The site on the oxalurate catabolism protein HpxZ posed a problem of mixed chemistry. Aliphatic and aromatic side chains lay among glutamates, arginines and amides, so a nanobody had to cover nonpolar surface without stranding polar groups away from water. All structures and outcomes here were computed rather than measured, and real binding may differ.

Target sequence: MTGQDINIPSVVAEVRAAFEAYEAALLANRLAALDRAFWDAEATVRYGVAENLYGADTIARYRRQCEPVPASRRLLNTVITTYGADAATVSTQFRNGDSQQLGRQMQTWIRFEDGWKVVAAHVSVDLATLE

Starting nanobody: DVQLVESGGGLVQPGGSLRLSCAASGFTFSDALLGWFRQAPGKEREFIGAISADGDQKFYAISEKGRFTISRDNSKNTLYLQMNSLRPEDTAVYYCAKLKLGGYDFSKAPDYWGQGTLVTVSS

Modelled complex:
């Protein structure tokens, strides 16, 4: 992989569209769409603030049990990087309303025959606001 | 109906130890994020710690660092709080709570509370 293959504009645009569709589904709590955004495999991983989820079935079960994200969720400092035509990372920060608590989200996206999918995800929050 | 029943409170001398239990029913225990809180007389209820559904992640309020240990036994549907090096300022009613999943602020996450168990630390 060469520097010419990093952040090809058309590939960045595809990943941005997939990421924005995922975030819209998250805000609307569209569970089936959230499932489809994730790679349907046992190797898929999502580490959340208070959970470690191994496999797409486990992630889907979690989605049905968890609270929707608040409507006031907003993203900050989103970075999309593509590596060739078929791999990407998306990293962002987020806040909810007037909260001073800063959240962070990192995702690995892979292009499959049926579209871009998240194969790994991590969410963390700044614990300094838990006191 | 979600039920959380704390036990194990009592009178203990400063420097002593106490283990609290919380028996849970009415929900799938092994899927639940759980926590401990306390309320001293005249004070607001404060967060002590939380534990993930599988027990692998534990979160503590900074003020309780190193003295309290949260644990769970999913086979017995029971949450525990081990308290060591107890001080008179630890005197409070202790509550277990079922926390909403997906939230990021544990102090605001409780959905269901137990009735509480009183811990008194006094000579």
């Amino acid at each position: 992989m060469t520097g010419q293959d990093i952040n090809i504009p058309s590939v960045v645009a595809e990943v941005r569209a997939a990421f924005e569709a995922y975030e819209a589904a998250l805000l609307a709590n569209r569970l089936a769409a959230l499932d489809r955004a994730f790679w349907d495999a046992e190797a898929t991983v999502r580490y959340g603030v208070a959970e470690n989820l191994y496999g797409a079935d486990t992630i889907a079960r979690y989605r049905r049990q968890c609270e929707p994200v608040p409507a006031s969720r907003r993203l900050l400092n989103t970075v999309i990087t593509t590596y060739g035509a078929d791999a990407a990372t998306v990293s962002t920060q987020f806040r909810n309303g007037d909260s001073q608590q800063l959240g962070r989200q990192m995702q690995t996206w892979i292009r499959f025959e049926d579209g871009w999918k998240v194969v790994a995800a991590h969410v963390s929050v700044d614990l300094a606001t838990l006191e | 109906d979600v039920q959380l029943v704390e036990s194990g409170g009592g009178l203990v001398q400063p420097g002593g130890s106490l283990r609290l239990s919380c028996a849970a029913s009415g929900f799938t225990f092994s899927d639940a994020l759980l926590g401990w809180f306390r309320q001293a007389p005249g004070k607001e209820r404060e967060f002590i710690g939380a534990i993930s559904a599988d027990g692998d992640q534990k979160f503590y309020a900074i003020s309780e660092k190193g003295r309290f240990t949260i644990s769970r036994d999913n086979s017995k549907n029971t949450l525990y709080l081990q308290m060591n090096s107890l001080r008179p300022e630890d005197t409070a009613v202790y509550y277990c709570a079922k926390l909403k999943l997906g939230g990021y602020d544990f102090s605001k996450a409780p959905d269901y509370w137990g009735q509480g168990t009183l811990v008194t630390v006094s000579s």

Residues are numbered sequentially along each chain, not by an antibody scheme.

## Mutant 1: S52I/K100R

When S52I/K100R was introduced into the starting design, predicted binding was greatly weakened. Ser52 in CDR2 had grazed target Ala50, and Lys100 in CDR3 had rested against target Glu67. Both replacements added bulk, but without a reliable model of the complex neither could be singled out.

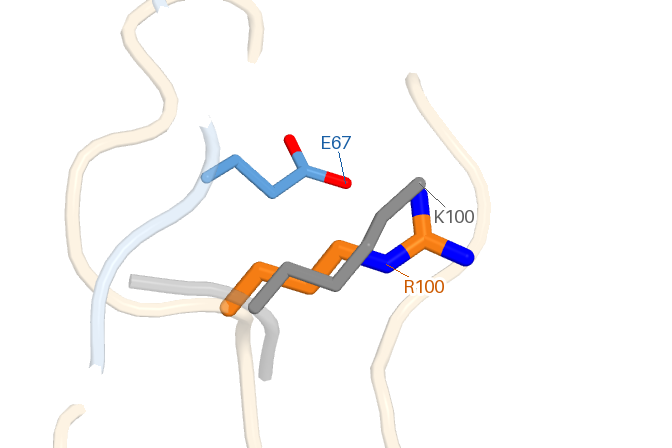
K100R beside target Glu67, with the old side chain gray, the new one orange and the target blue. In every panel, a dashed line is a polar contact in that particular model; the discussion ignores those that don't recur across predictions.

## Mutant 2: L101I

Given L101I, predicted binding dropped. Leu101 in CDR3 had nestled against target Tyr62, Gln65 and Cys66. Isoleucine kept the main-chain hydrogen bond to target Glu67 but lost Gln65, suggesting that branching nearer the backbone fitted this surface less well.

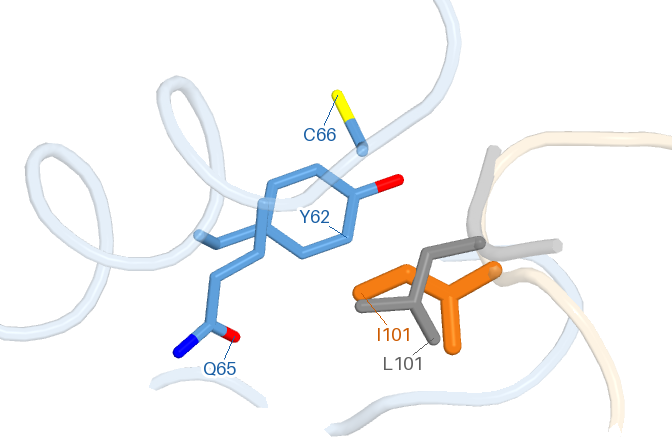
L101I with target Tyr62, Gln65 and Cys66.

## Mutant 3: L33E/G102F

Introduced together, L33E/G102F severely impaired modelled binding. Leu33 in CDR1 had covered target Ala50, while Gly102 in CDR3 had brushed target Tyr62 and Cys66. No dependable pose emerged; a charge against a methyl group or a ring in a tight space could each have been responsible.

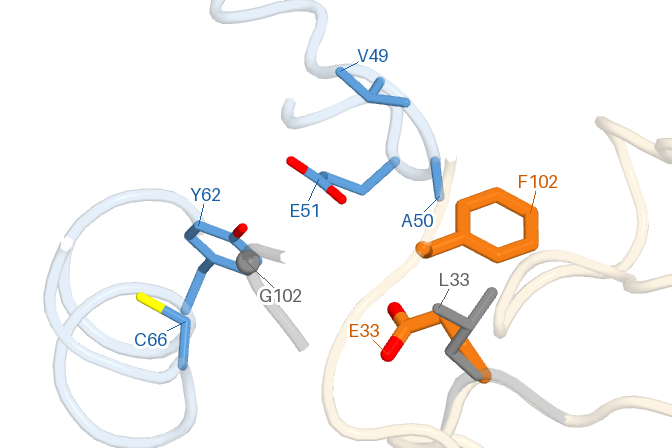
L33E/G102F laid onto the earlier pose, with target Val49, Ala50, Glu51, Tyr62 and Cys66.

## Mutant 4: D31R

For D31R, the computed consequence was worse binding. Asp31 in CDR1 had lain against target Gln65 and hydrogen-bonded to it, whereas arginine hardly reached it. New contacts from binder Phe59 and Ile62 to target Val49 and Ala128, respectively, apparently did not compensate.

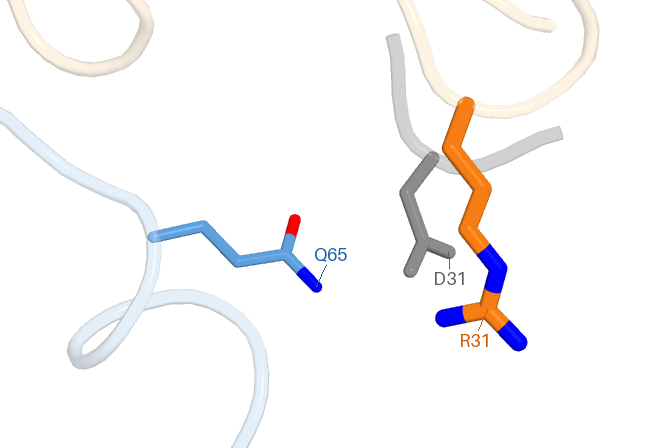
D31R with target Gln65.

## Mutant 5: L101K/D105A

L101K/D105A seemed to hurt predicted binding badly. Lysine put a charge where leucine had met target Tyr62, Gln65 and Cys66, and alanine replaced a CDR3 aspartate that only skimmed target Gln101 and Leu130. Losing leucine was the likelier cause, though the mutant could not be placed with confidence.

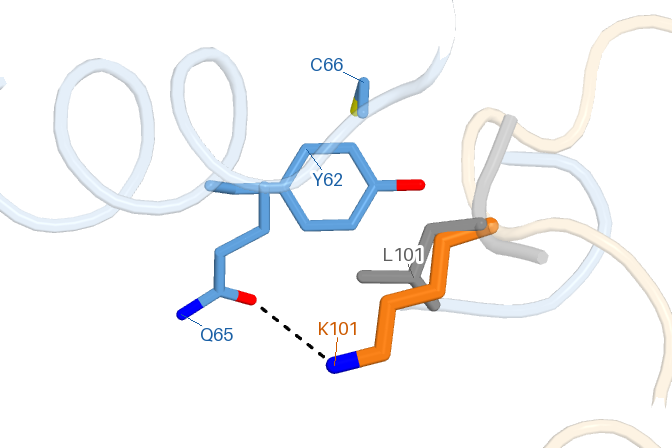
L101K with target Tyr62, Gln65 and Cys66.

## Mutant 6: L101I/Y104F

When L101I/Y104F entered the running best, predicted binding was weakened. Tyr104 in CDR3 had lain on target Val49, Phe94 and Val125. The new pose was uncertain, and since L101I was unfavorable alone, the effect of removing the hydroxyl remained unclear.

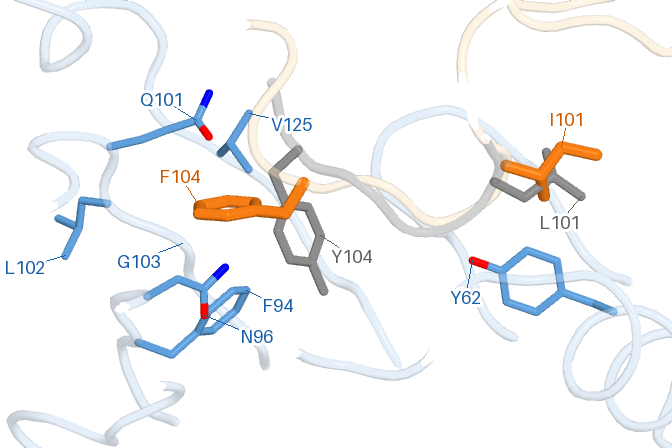
L101I/Y104F with target residues including Tyr62, Phe94, Gln101 and Val125.

## Mutant 7: D31T/L101M

With D31T/L101M, modelled binding fell. Both original side chains had touched target Gln65. Threonine removed a charge and methionine traded a branched shape for a flexible one, but no trustworthy pose showed which mattered.

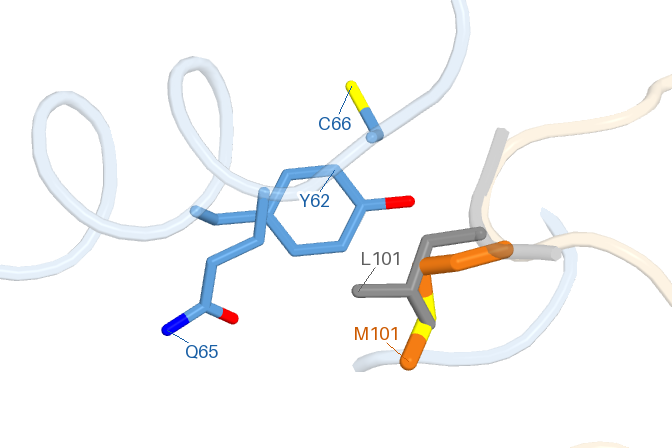
L101M with target Tyr62, Gln65 and Cys66.

## Mutant 8: D31A/F106Y

In this binder, D31A/F106Y greatly impaired predicted binding. Alanine could not supply the side-chain hydrogen bond to target Gln65, and tyrosine added a hydroxyl to a CDR3 ring that had leaned on target Ala50. The new contacts were unresolved, and the starting design remained the running best.

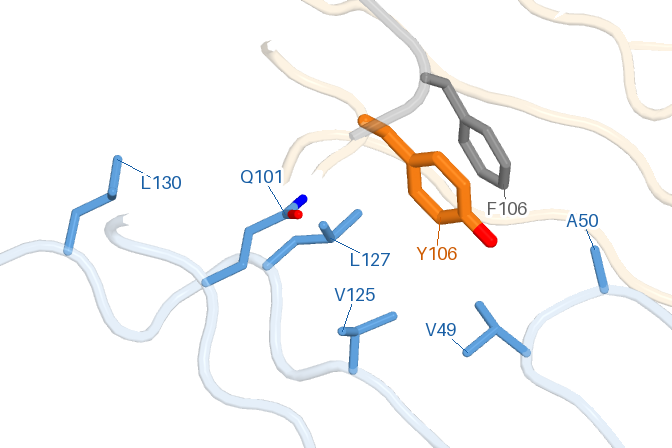
F106Y with target residues including Val49, Ala50, Leu127 and Leu130.

## Mutant 9: Q57M/K58T

For Q57M/K58T, the expected consequence was better binding. Gln57 in CDR2 had touched target Ala50 and hydrogen-bonded to the backbone of Val49 and Glu51. Methionine instead lay along target Ala50, Glu51 and Asn52, perhaps covering them at a lower cost of shedding water. Binder position 58 made no lasting contact either way, though an indirect contribution was possible. Both substitutions were carried forward.

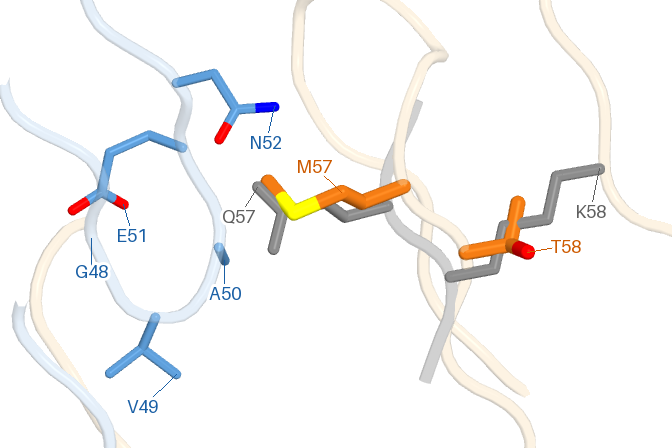
Q57M/K58T with the target stretch from Gly48 to Asn52.

## Mutant 10: D56N/D105S

D56N/D105S appeared to help predicted binding. Position 56 in CDR2 still only grazed target Asn52, but binder Asp54 gained a hydrogen bond to that residue. Ser105 brushed target Thr129, where the aspartate by then had no steady contact. Shedding negative charge may have suited a site bearing several glutamates. Both substitutions joined the running best.

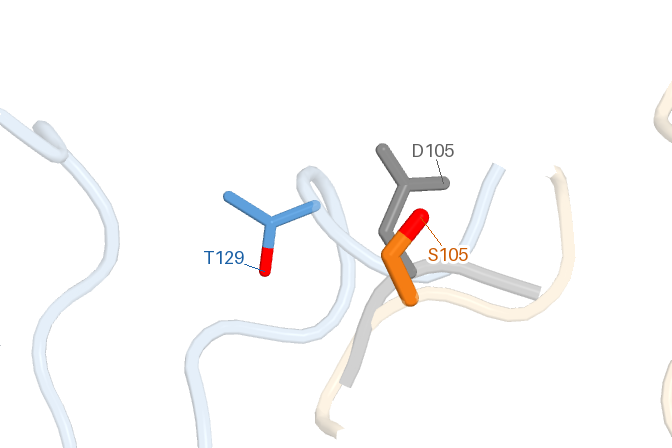
D105S with target Thr129.

## Mutant 11: N56T/G102W

When N56T/G102W was introduced, computed binding was much weakened. Asn56 had lightly touched target Asn52, as Gly102 had target Tyr62 and Cys66. Tryptophan plausibly lacked room, but there was no reliable pose to confirm this or to clear the threonine.

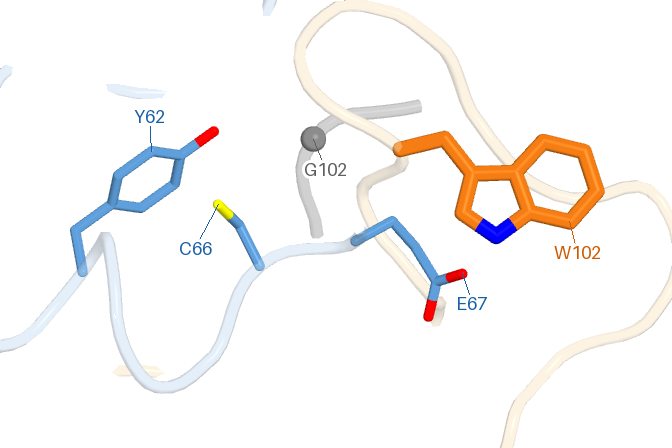
G102W laid onto the earlier pose, with target Tyr62, Cys66 and Glu67.

## Mutant 12: G102S/F106Y

Given G102S/F106Y, predicted binding dropped sharply. Ser102 grazed only target Tyr62, while Tyr106 added target Val49 and Leu127 to the existing Leu130 contact. The binder gained hydrogen bonds from the Gly103 backbone to target Arg46 and Tyr62, and from Tyr104 to target Tyr22. However, Tyr104 lost target Val49, Val125 and its backbone bond to Gln101, which probably outweighed those gains.

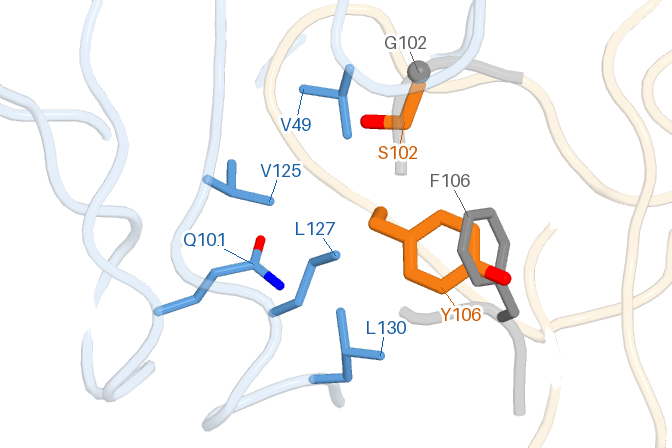
G102S/F106Y, with the old binder laid onto the new pose, near target Val49, Gln101, Val125, Leu127 and Leu130.

## Mutant 13: S52N/Y104F

Placed in the running best, S52N/Y104F strongly impaired modelled binding. Asn52 turned a glancing contact with target Ala50 into packing and a hydrogen bond to its backbone, and Phe104 stayed on the target's nonpolar patch. Yet binder Leu33 lost target Ala50 and binder Met57 lost target Glu51, so asparagine may have displaced its neighbors.

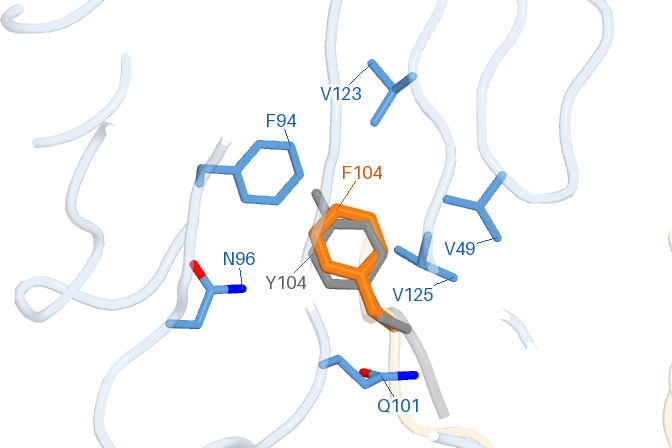
Y104F with target Val49, Phe94, Asn96, Gln101, Val123 and Val125.

## Mutant 14: D31E

For D31E, the prediction was that binding roughly held. Asp31 by now formed a salt bridge with target Arg61 alongside its hydrogen bond to Gln65. The longer glutamate kept both but lost the packing against Gln65, suggesting that the carboxylate mattered more than its reach. Aspartate was retained.

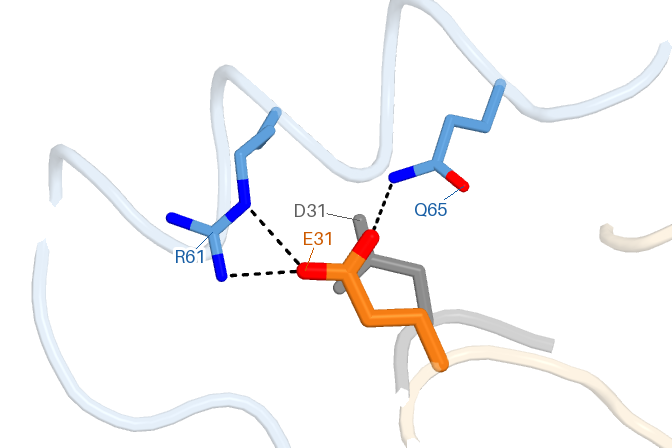
D31E with target Arg61 and Gln65.

## Mutant 15: D31R

In this background, D31R seemed to hurt predicted binding severely. The salt bridge gave way to a positive charge near target Arg61, and the pose shifted, plausibly through repulsion. Binder Tyr104 left target Val49, Gln101 and Val125 for Tyr22 and Leu26, while binder Gly103 hydrogen-bonded to target Arg46, much as in mutant 12.

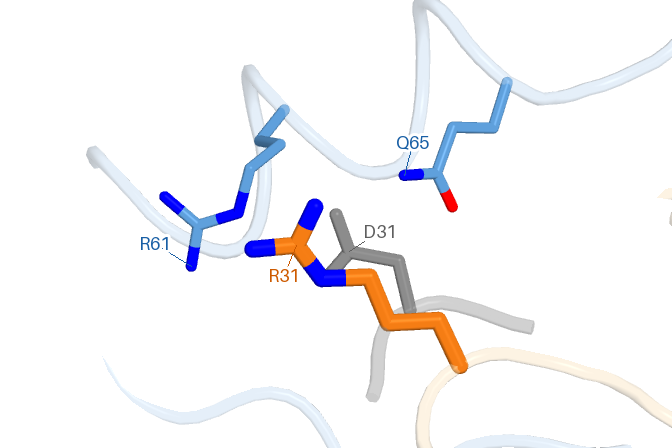
D31R with target Arg61 and Gln65.

## Mutant 16: M57N

When M57N was introduced, predicted binding was greatly weakened. Asparagine gave up methionine's packing on target Ala50 and Glu51 for a hydrogen bond to target Asn52, which binder Asp54 then lost. The pose shifted, bringing binder Phe47 onto target Leu130 and binder Tyr104 onto target Val123. Together with mutant 9, this suggested that nonpolar coverage served better here than an amide.

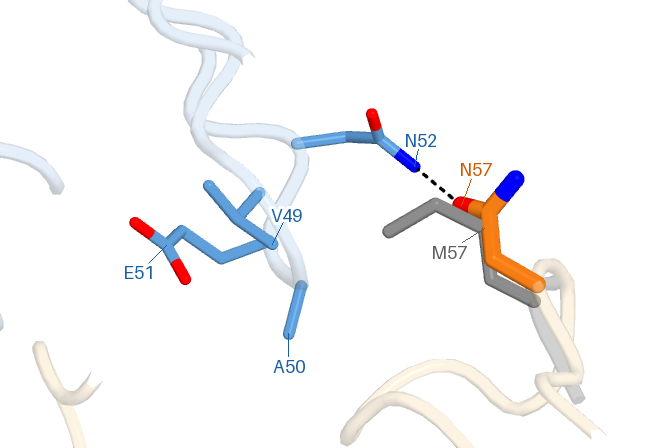
M57N with target Val49, Ala50, Glu51 and Asn52.

## Mutant 17: G103V

With G103V, predicted binding rose. Gly103 in CDR3 had made no stable contact, whereas valine rested against target Glu67, and binder Phe106 gained a main-chain hydrogen bond with target Leu130. Valine may have both covered the glutamate's methylenes and stiffened the loop. It was kept.

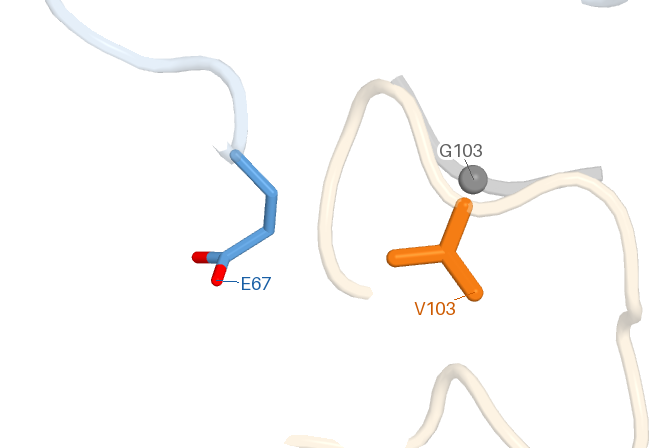
G103V with target Glu67.

## The resulting design

The overall best carried D56N/Q57M/K58T/G103V/D105S and was predicted to bind far better than the start, with a confidently modelled interface.

Final sequence: DVQLVESGGGLVQPGGSLRLSCAASGFTFSDALLGWFRQAPGKEREFIGAISADGNMTFYAISEKGRFTISRDNSKNTLYLQMNSLRPEDTAVYYCAKLKLGVYSFSKAPDYWGQGTLVTVSS

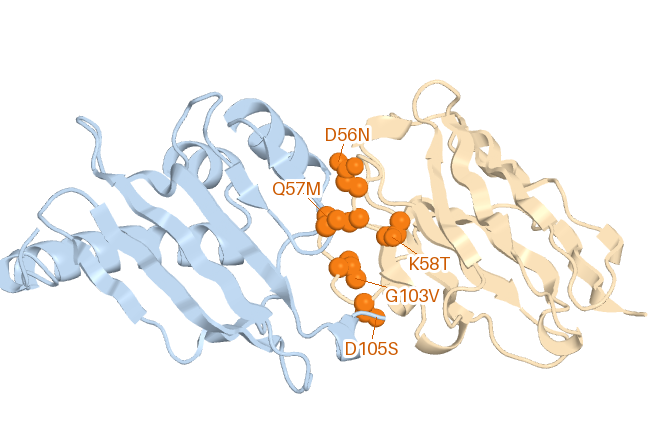
The final complex, with the target pale blue, the binder pale orange and the substituted side chains as orange spheres.

## What HpxZ wants from a binder

The predictions favored a CDR3 with leucine at 101 against target Tyr62, Gln65 and Cys66, valine at 103 against target Glu67, and the Tyr104 ring seated on target Val49, Phe94 and Val125. Binder Ser105 and Phe106 held the target's C-terminal end. In CDR1 and CDR2, they favored a carboxylate at 31 facing target Arg61 and Gln65, and nonpolar Leu33, Met57 and Phe59 around target Ala50.

They disfavored arginine at binder position 31, asparagine at 57 and every replacement tried for Leu101. Mutants that enlarged Gly102 or Ser52, or carried F106Y, also fared poorly, though always alongside another substitution. Extra hydrogen bonds did not appear to pay when they came at the expense of existing nonpolar packing.